The target was the divalent-cation tolerance protein CutA from Rickettsiales.

Target sequence: MHNFSLIYVTCKNKNEANSIATILVEEKLVACANIINSVKSIYYYNNQIHYDNEVILILKTQSKLFDEVRLRILKIHSYESPCIVEIKISNGEKSFLDWIISSTSI

Starting nanobody (VHH) binder, numbered sequentially along the chain: EVQLVESGGGLVQAGGSLRLSCAASGRTSGIRIMGWFRQAPGKERTFVARISWLSGYTYYADSVKGRFTISRDNAKNTVYLQMNSLKPEDTAIYYCAANVSTDGPFDKIYWGQGTQVTVSS

Modelled complex:
């Protein structure tokens, strides 16, 4: 049985997102990546509201690879505590899911 | 076409070590990942370890993590599996595999003929 996940990652900028994505795809740890630029991040910190511009990186892979992908990202990411979260895929187009398997397997 | 030839298998006592080698020949320029699988009698072939050919990034099955080390020598198109602290449960035929890029969306997988590892108690 194969399970699939999106991995949601916030990055400092486009260059960081591109670098992480390229490494992970090349190493067959993820099948593909989407990079969404110009994201406004809003959060409370140090007694006030902060507004930052960030980039969202969405990775597609088999769920069994999440821990390896997370650890690989931690070695590359500029943040000390980056957002790296798993979103389980409940269903998908079979041919696409088969491609995720082939793209991340030996 | 890629050809894979394993060597280094044999009989060893529990707690011992062996080093397997797998040499790739033929159209090797497209190799992306090389790795090892194993198959015990009557069981399915299972993943052991893999190494990304360009970057050297390694990934291991939980059952061998900390005991086995995969490495490569790109110049010789050879991958190695150093097996330490061997257990009787490690007894299997070990197969080398290579994942090779193609012109299409799917890589092609090549397999060696396997090398026997037997761990006695």
């Amino acid at each position: 049985m194969h399970n699939f996940s999106l991995i949601y990652v916030t990055c400092k900028n486009k260059n960081e997102a591109n670098s992480i994505a390229t490494i992970l795809v090349e190493e067959k740890l993820v099948a593909c990546a989407n990079i969404i630029n110009s994201v406004k991040s809003i959060y409370y910190y140090n007694n006030q509201i902060h507004y930052d511009n960030e980039v969202i990186l969405i990775l597609k892979t088999q769920s069994k690879l999440f821990d390896e992908v997370r650890l690989r990202i931690l070695k590359i990411h500029s943040y000390e505590s980056p957002c790296i979260v798993e979103i389980k895929i409940s269903n998908g187009e079979k041919s696409f899911l088969d491609w995720i398997i082939s793209s991340t397997s030996i | 076409e890629v050809q894979l030839v394993e060597s280094g298998g044999g009989l060893v006592q529990a707690g011992g070590s062996l080093r397997l080698s797998c040499a790739a020949s033929g159209r090797t320029s497209g190799i992306r990942i090389m790795g090892w699988f194993r198959q015990a009698p009557g069981k399915e072939r299972t993943f052991v370890a893999r190494i990304s050919w360009l970057s050297g990034y390694t990934y291991y099955a939980d059952s061998v993590k900390g005991r086995f080390t995969i490495s490569r020598d790109n110049a010789k198109n050879t991958v190695y599996l150093q097996m330490n602290s061997l257990k009787p449960e490690d007894t299997a035929i070990y197969y080398c595999a290579a994942n090779v890029s193609t012109d299409g969306p799917f890589d092609k997988i090549y397999w060696g003929q396997g090398t026997q590892v037997t761990v006695s108690s």

All structures and binding outcomes described here were computational predictions, not measurements.

Predicted binding strength for R32K+R50K was far lower than for the starting design, which remained the running best. Binder R32 in CDR1 had hydrogen-bonded to the backbone of target V25, and R50 in CDR2 to that of target K28 and T104. The candidate could not be placed reliably. Lysine keeps the charge but lacks arginine's branched hydrogen-bonding head, which may have mattered at either position.

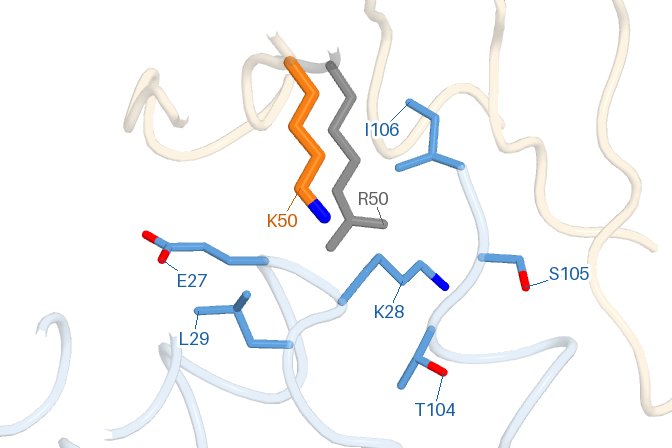
Binder R50K near target K28 and T104, with the old side chain gray, the new one orange and target residues blue. In every panel, a dashed line is a polar contact in that particular model; some don't hold up in repeat predictions, and the text doesn't count them.

Binding was evaluated for I33L+Y59L, which was predicted to help, and this candidate became the running best. In CDR1, binder L33 lay against target K28 and I106, as isoleucine had. In CDR2, L59 kept the tyrosine's contact with target E68 but lost that with L65. These contacts did not explain the gain.

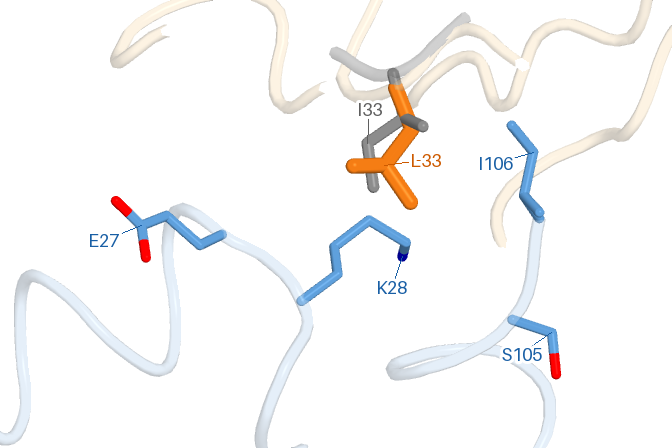
Binder I33L near target K28 and I106.

Under S55T+F106Y, the modelled interaction was favoured, and both changes were carried forward. Binder T55 in CDR2 retained the serine's hydrogen bond to target E27. Y106 in CDR3 still rested on target W99 and S102, though no longer on D98. Elsewhere, binder R32 gained a hydrogen bond to the target E26 backbone, and binder L54 and F47 met target E26 and I106, respectively. Binder S52 loosened from target E27, and binder N99 lost a hydrogen bond to the target S105 backbone. The benefit may have come from this resettling.

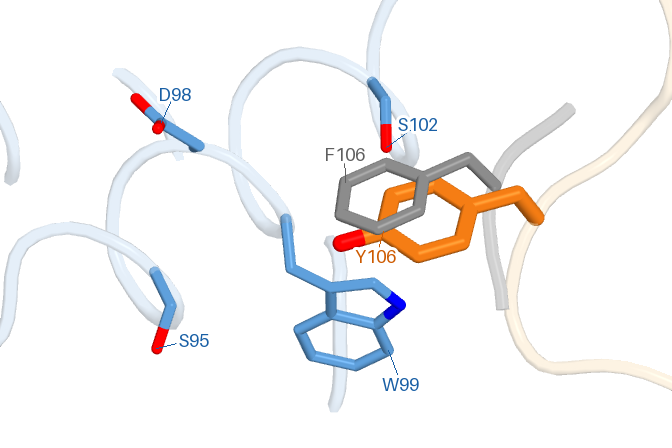
Binder F106Y near target D98, W99 and S102.

Due to L59M+D107T, the predicted interaction was undermined, and the running best stood. Binder M59 reached target L65 as well as E68, and binder R32 gained a salt bridge to target E26. However, replacing D107 in CDR3 removed a salt bridge to target K28, which threonine only grazed, and binder F47 left target I106. The lost charge pair was a plausible, though not isolated, cause.

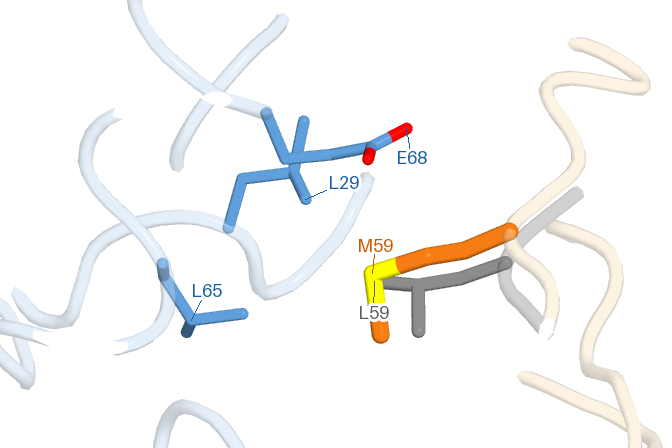
Binder L59M near target L65 and E68.

For L54Y+Y57E, predicted affinity was far below the running best, and the candidate was dropped. In CDR2, binder L54 had touched target E26, while Y57 had lain across target E27, L29 and R72 and hydrogen-bonded to E68. No dependable binding mode emerged. Glutamate could not reproduce the ring's broad surface and may have been repelled by the nearby acids.

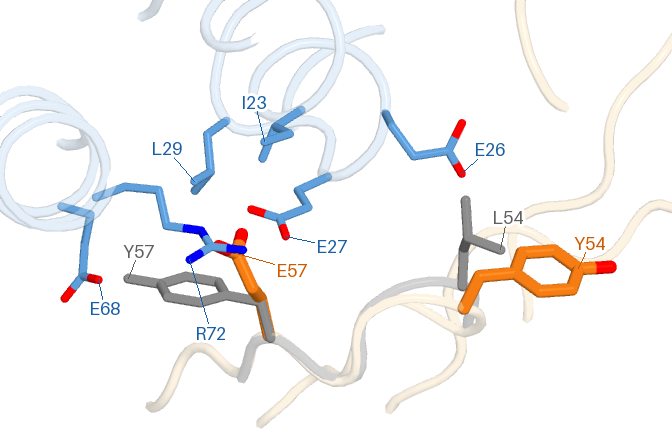
Binder L54Y+Y57E laid onto the earlier pose, near target E26, E27, E68 and R72.

The L59F+N99T candidate looked like a large step backward in the prediction and was not kept. Binder F59 only brushed target E68, where leucine had packed. In CDR3, T99 hardly reached target K28 and I106, both previously contacted by asparagine. A rigid ring and a branched side chain may each have fitted poorly.

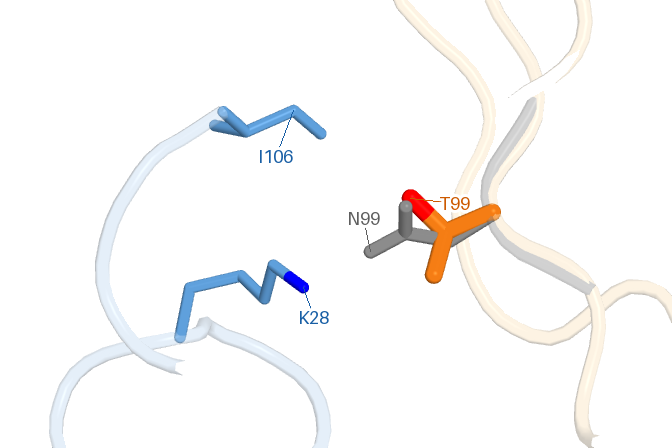
Binder N99T near target K28 and I106, with the old binder laid onto the new pose.

Computed binding strength for L54I+Y57R was far lower than for the running best, which was retained. The changes replaced the binder residues facing target E26 and the E27, L29, E68 and R72 patch, and the resulting placement was uncertain. With both charges now tried at binder position 57, loss of the tyrosine ring seemed a likelier explanation than charge, although position 54 had changed both times.

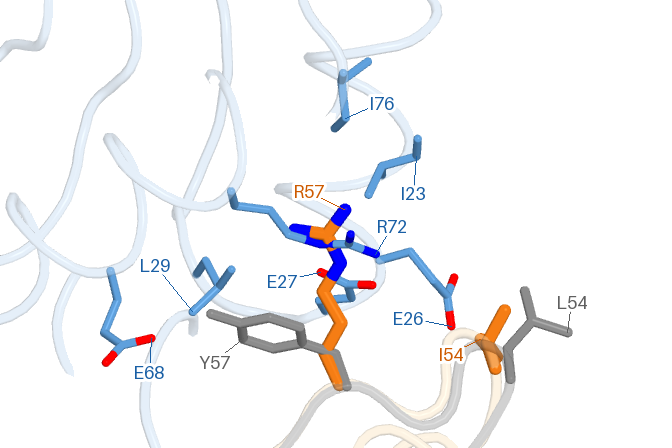
Binder L54I+Y57R laid onto the earlier pose, near target E26, E27, E68 and R72.

Binding was evaluated for R50P+Y57A, which was predicted to hurt greatly, so neither change was kept. Binder R50 had by then hydrogen-bonded to the backbone of target E27, K28 and T104 and packed against K28 and I106. Proline could not supply those bonds, nor alanine the packing and hydrogen bond of Y57. No trustworthy complex was obtained.

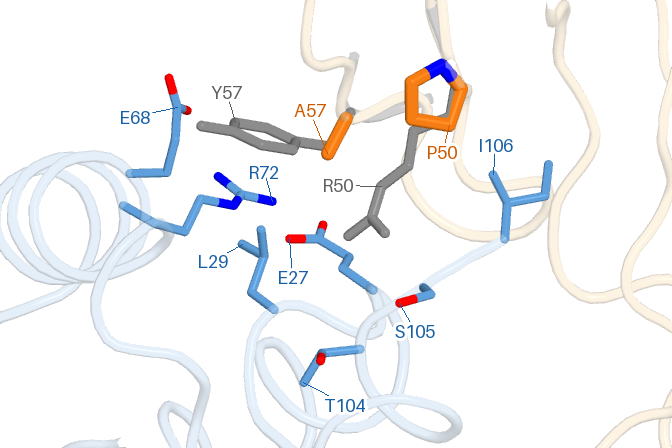
Binder R50P+Y57A laid onto the earlier pose, near target E27, L29, E68 and T104.

Under N99S+P105W, both in CDR3, the predicted interaction was favoured, giving a new running best. Binder S99 exchanged the asparagine's packing against target K28 and I106 for a hydrogen bond to K28. Binder W105 preserved the proline's backbone hydrogen bond to target W99 and added packing against that residue, as suits two large aromatic side chains. Either gain could have outweighed the loss of contact between binder F47 and target I106.

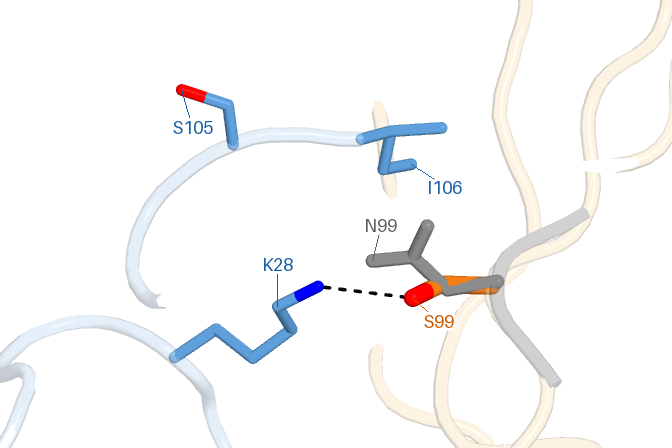
Binder N99S near target K28, S105 and I106.

Due to R32M+R50Y, the modelled interaction was severely undermined, and the candidate was discarded. Its position on the target was unresolved. Both binder arginines had hydrogen-bonded to the target backbone, R32 at V25 and E26 and R50 at E27, K28 and T104. Methionine's side chain cannot donate such bonds, and tyrosine offers only one hydroxyl.

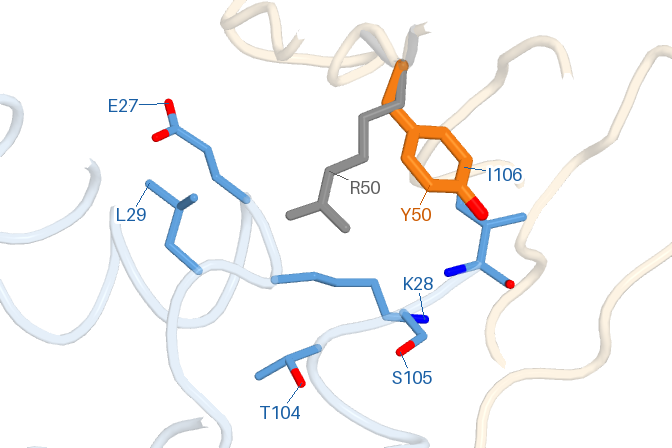
Binder R50Y laid onto the earlier pose, near target E27, K28 and T104.

For R32F+S99G, expected affinity was much lower, and the running best was unchanged. Phenylalanine had no donor to replace the bonds from binder R32 to target V25 and E26, while glycine removed the hydroxyl that had engaged target K28. No convincing arrangement was found, even with binder R50 intact.

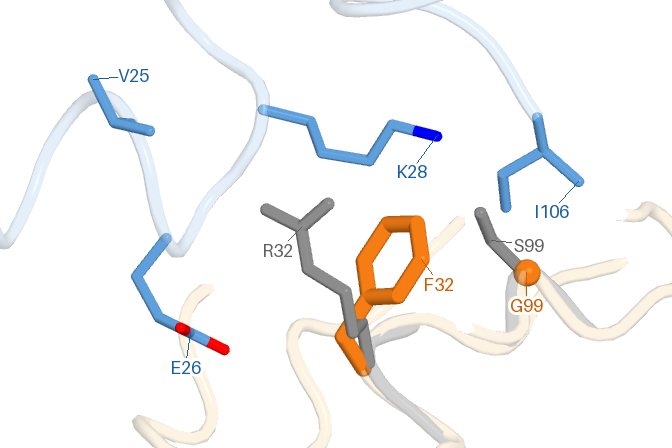
Binder R32F+S99G laid onto the earlier pose, near target V25, E26 and K28.

The R32G+L54I candidate looked like a major setback in the model and was set aside. Binder G32 made no consistent contact in place of the arginine's backbone bonds, and I54 scarcely met target E26. Binder S99 also lost its hydrogen bond to target K28, suggesting that the disturbance spread beyond the changed sites.

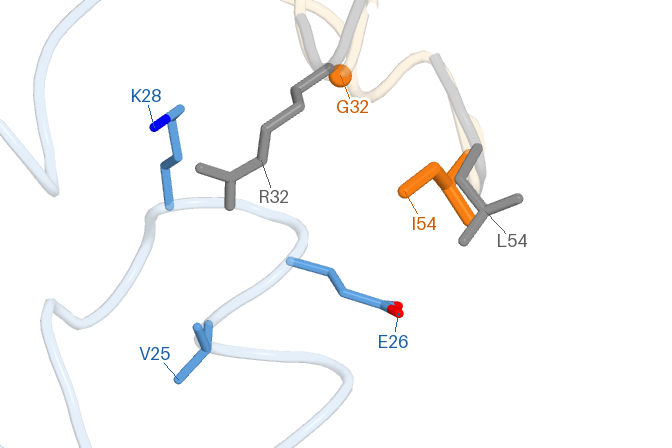
Binder R32G+L54I near target V25, E26 and K28.

Predicted binding strength for R50E+L54D fell far short of the running best, which stayed in place. The candidate found no reliable docking position. Binder E50 put an acceptor where arginine had donated hydrogen bonds to the target backbone, and D54 put an acid where leucine had touched target E26. Both were plausible sources of repulsion.

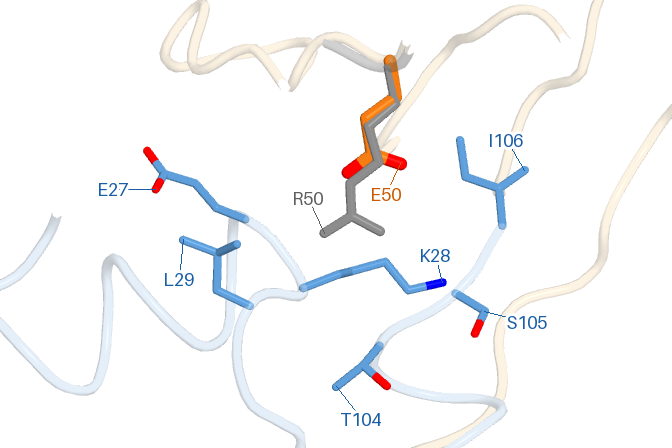
Binder R50E laid onto the earlier pose, near target E27, K28 and T104.

Binding was evaluated for R32Y+R50M, which was predicted to do considerable harm and was not adopted. The complex was again poorly defined. Methionine might have mimicked the packing of binder R50 against target K28 and I106, but neither replacement offered arginine's multiple donors for the target backbone.

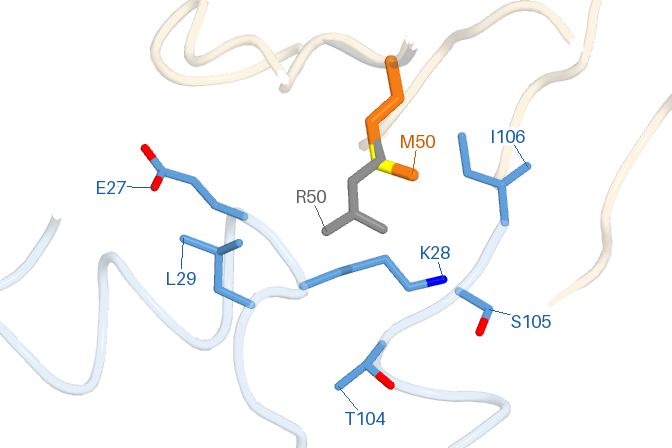
Binder R50M laid onto the earlier pose, near target E27, K28 and T104.

Under S52T+Y106F, the computed interaction was essentially unaffected, and the running best was kept. In CDR2, binder T52 packed against target E26 and E27, whereas serine had only skimmed E27. Binder F106 covered target W99 and S102 as tyrosine had, while binder R32 stopped packing against target K28. The tyrosine hydroxyl therefore appeared dispensable, unless opposing effects cancelled.

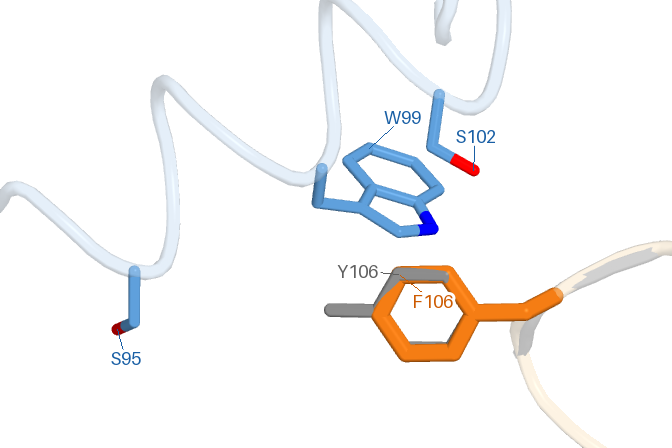
Binder Y106F near target W99 and S102.

Due to R50N+D107S, the predicted interaction was heavily undermined, and both changes were rejected. No binding geometry was well supported. Asparagine was probably too short to bridge the target backbone sites reached by binder R50, and serine could not replace the salt bridge from binder D107 to target K28.

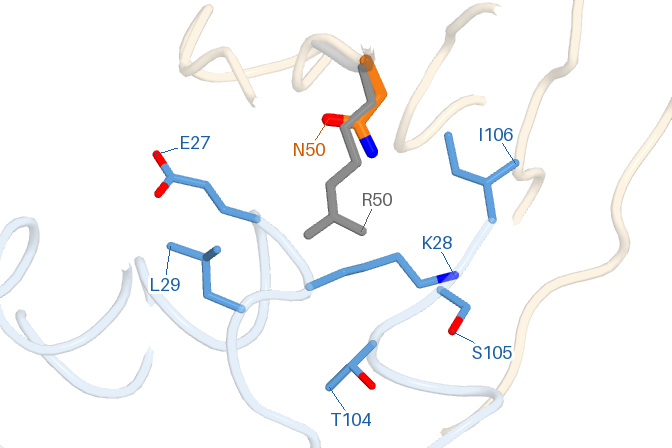
Binder R50N laid onto the earlier pose, near target E27, K28 and T104.

For R32I+L33I, predicted affinity was far lower, leaving the running best unchanged. Binder I32 still touched target K28 but lost the backbone hydrogen bonds, while I33 kept the leucine's contacts with target K28 and I106. The binder shifted, separating its L54 from target E26 and its S99 from target K28. Because the starting design had accommodated I33, the loss of R32 was the likelier main cause.

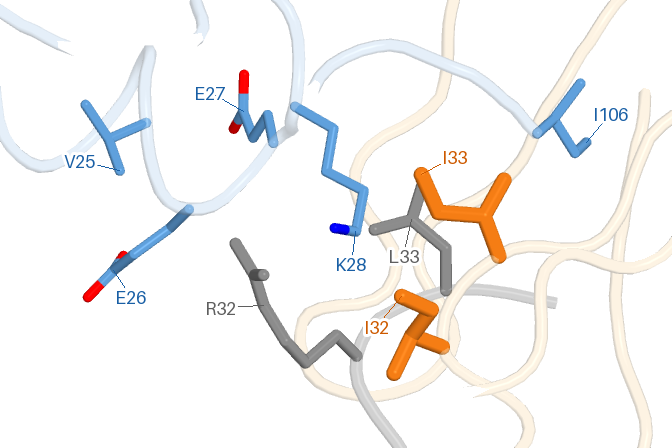
Binder R32I+L33I near target V25, E26, K28 and I106.

The best design overall carried I33L+S55T+Y59L+N99S+P105W+F106Y. It had a confidently modelled interface and was predicted to bind far better than the starting design.

Final sequence: EVQLVESGGGLVQAGGSLRLSCAASGRTSGIRLMGWFRQAPGKERTFVARISWLTGYTLYADSVKGRFTISRDNAKNTVYLQMNSLKPEDTAIYYCAASVSTDGWYDKIYWGQGTQVTVSS

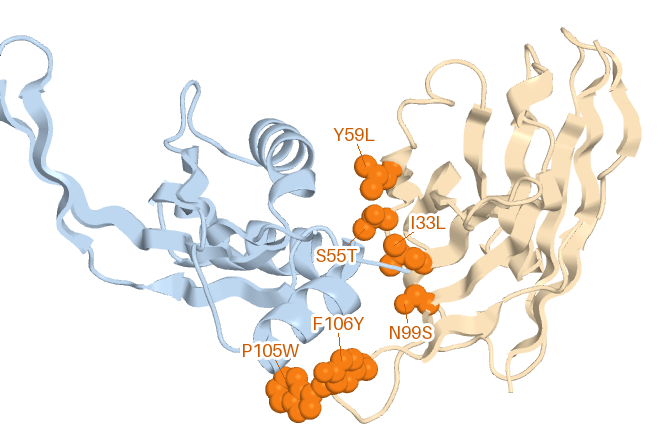
The final complex, with the target pale blue, the binder pale orange and side chains differing from the start as orange spheres.

The predictions favoured arginines at binder positions 32 and 50, hydrogen-bonding to the target backbone at V25 to K28 and T104, and tyrosine at 57, spanning target E27, L29, E68 and R72. Every candidate replacing one of these fared far worse, although changes were always paired. Around target K28, the favoured binder residues were aspartate at 107 for a salt bridge and serine at 99 for a hydrogen bond. Target E27 suited a small hydroxyl residue at binder 55, target W99 suited aromatics at binder 105 and 106, and target I106 suited hydrophobic residues at binder 33, 37 and 109. Leucines at binder 54 and 59 served against target E26 and E68, on less direct evidence. The predictions argued against replacing the two arginines, even with lysines, giving up the ring at 57, or removing the charge at 107.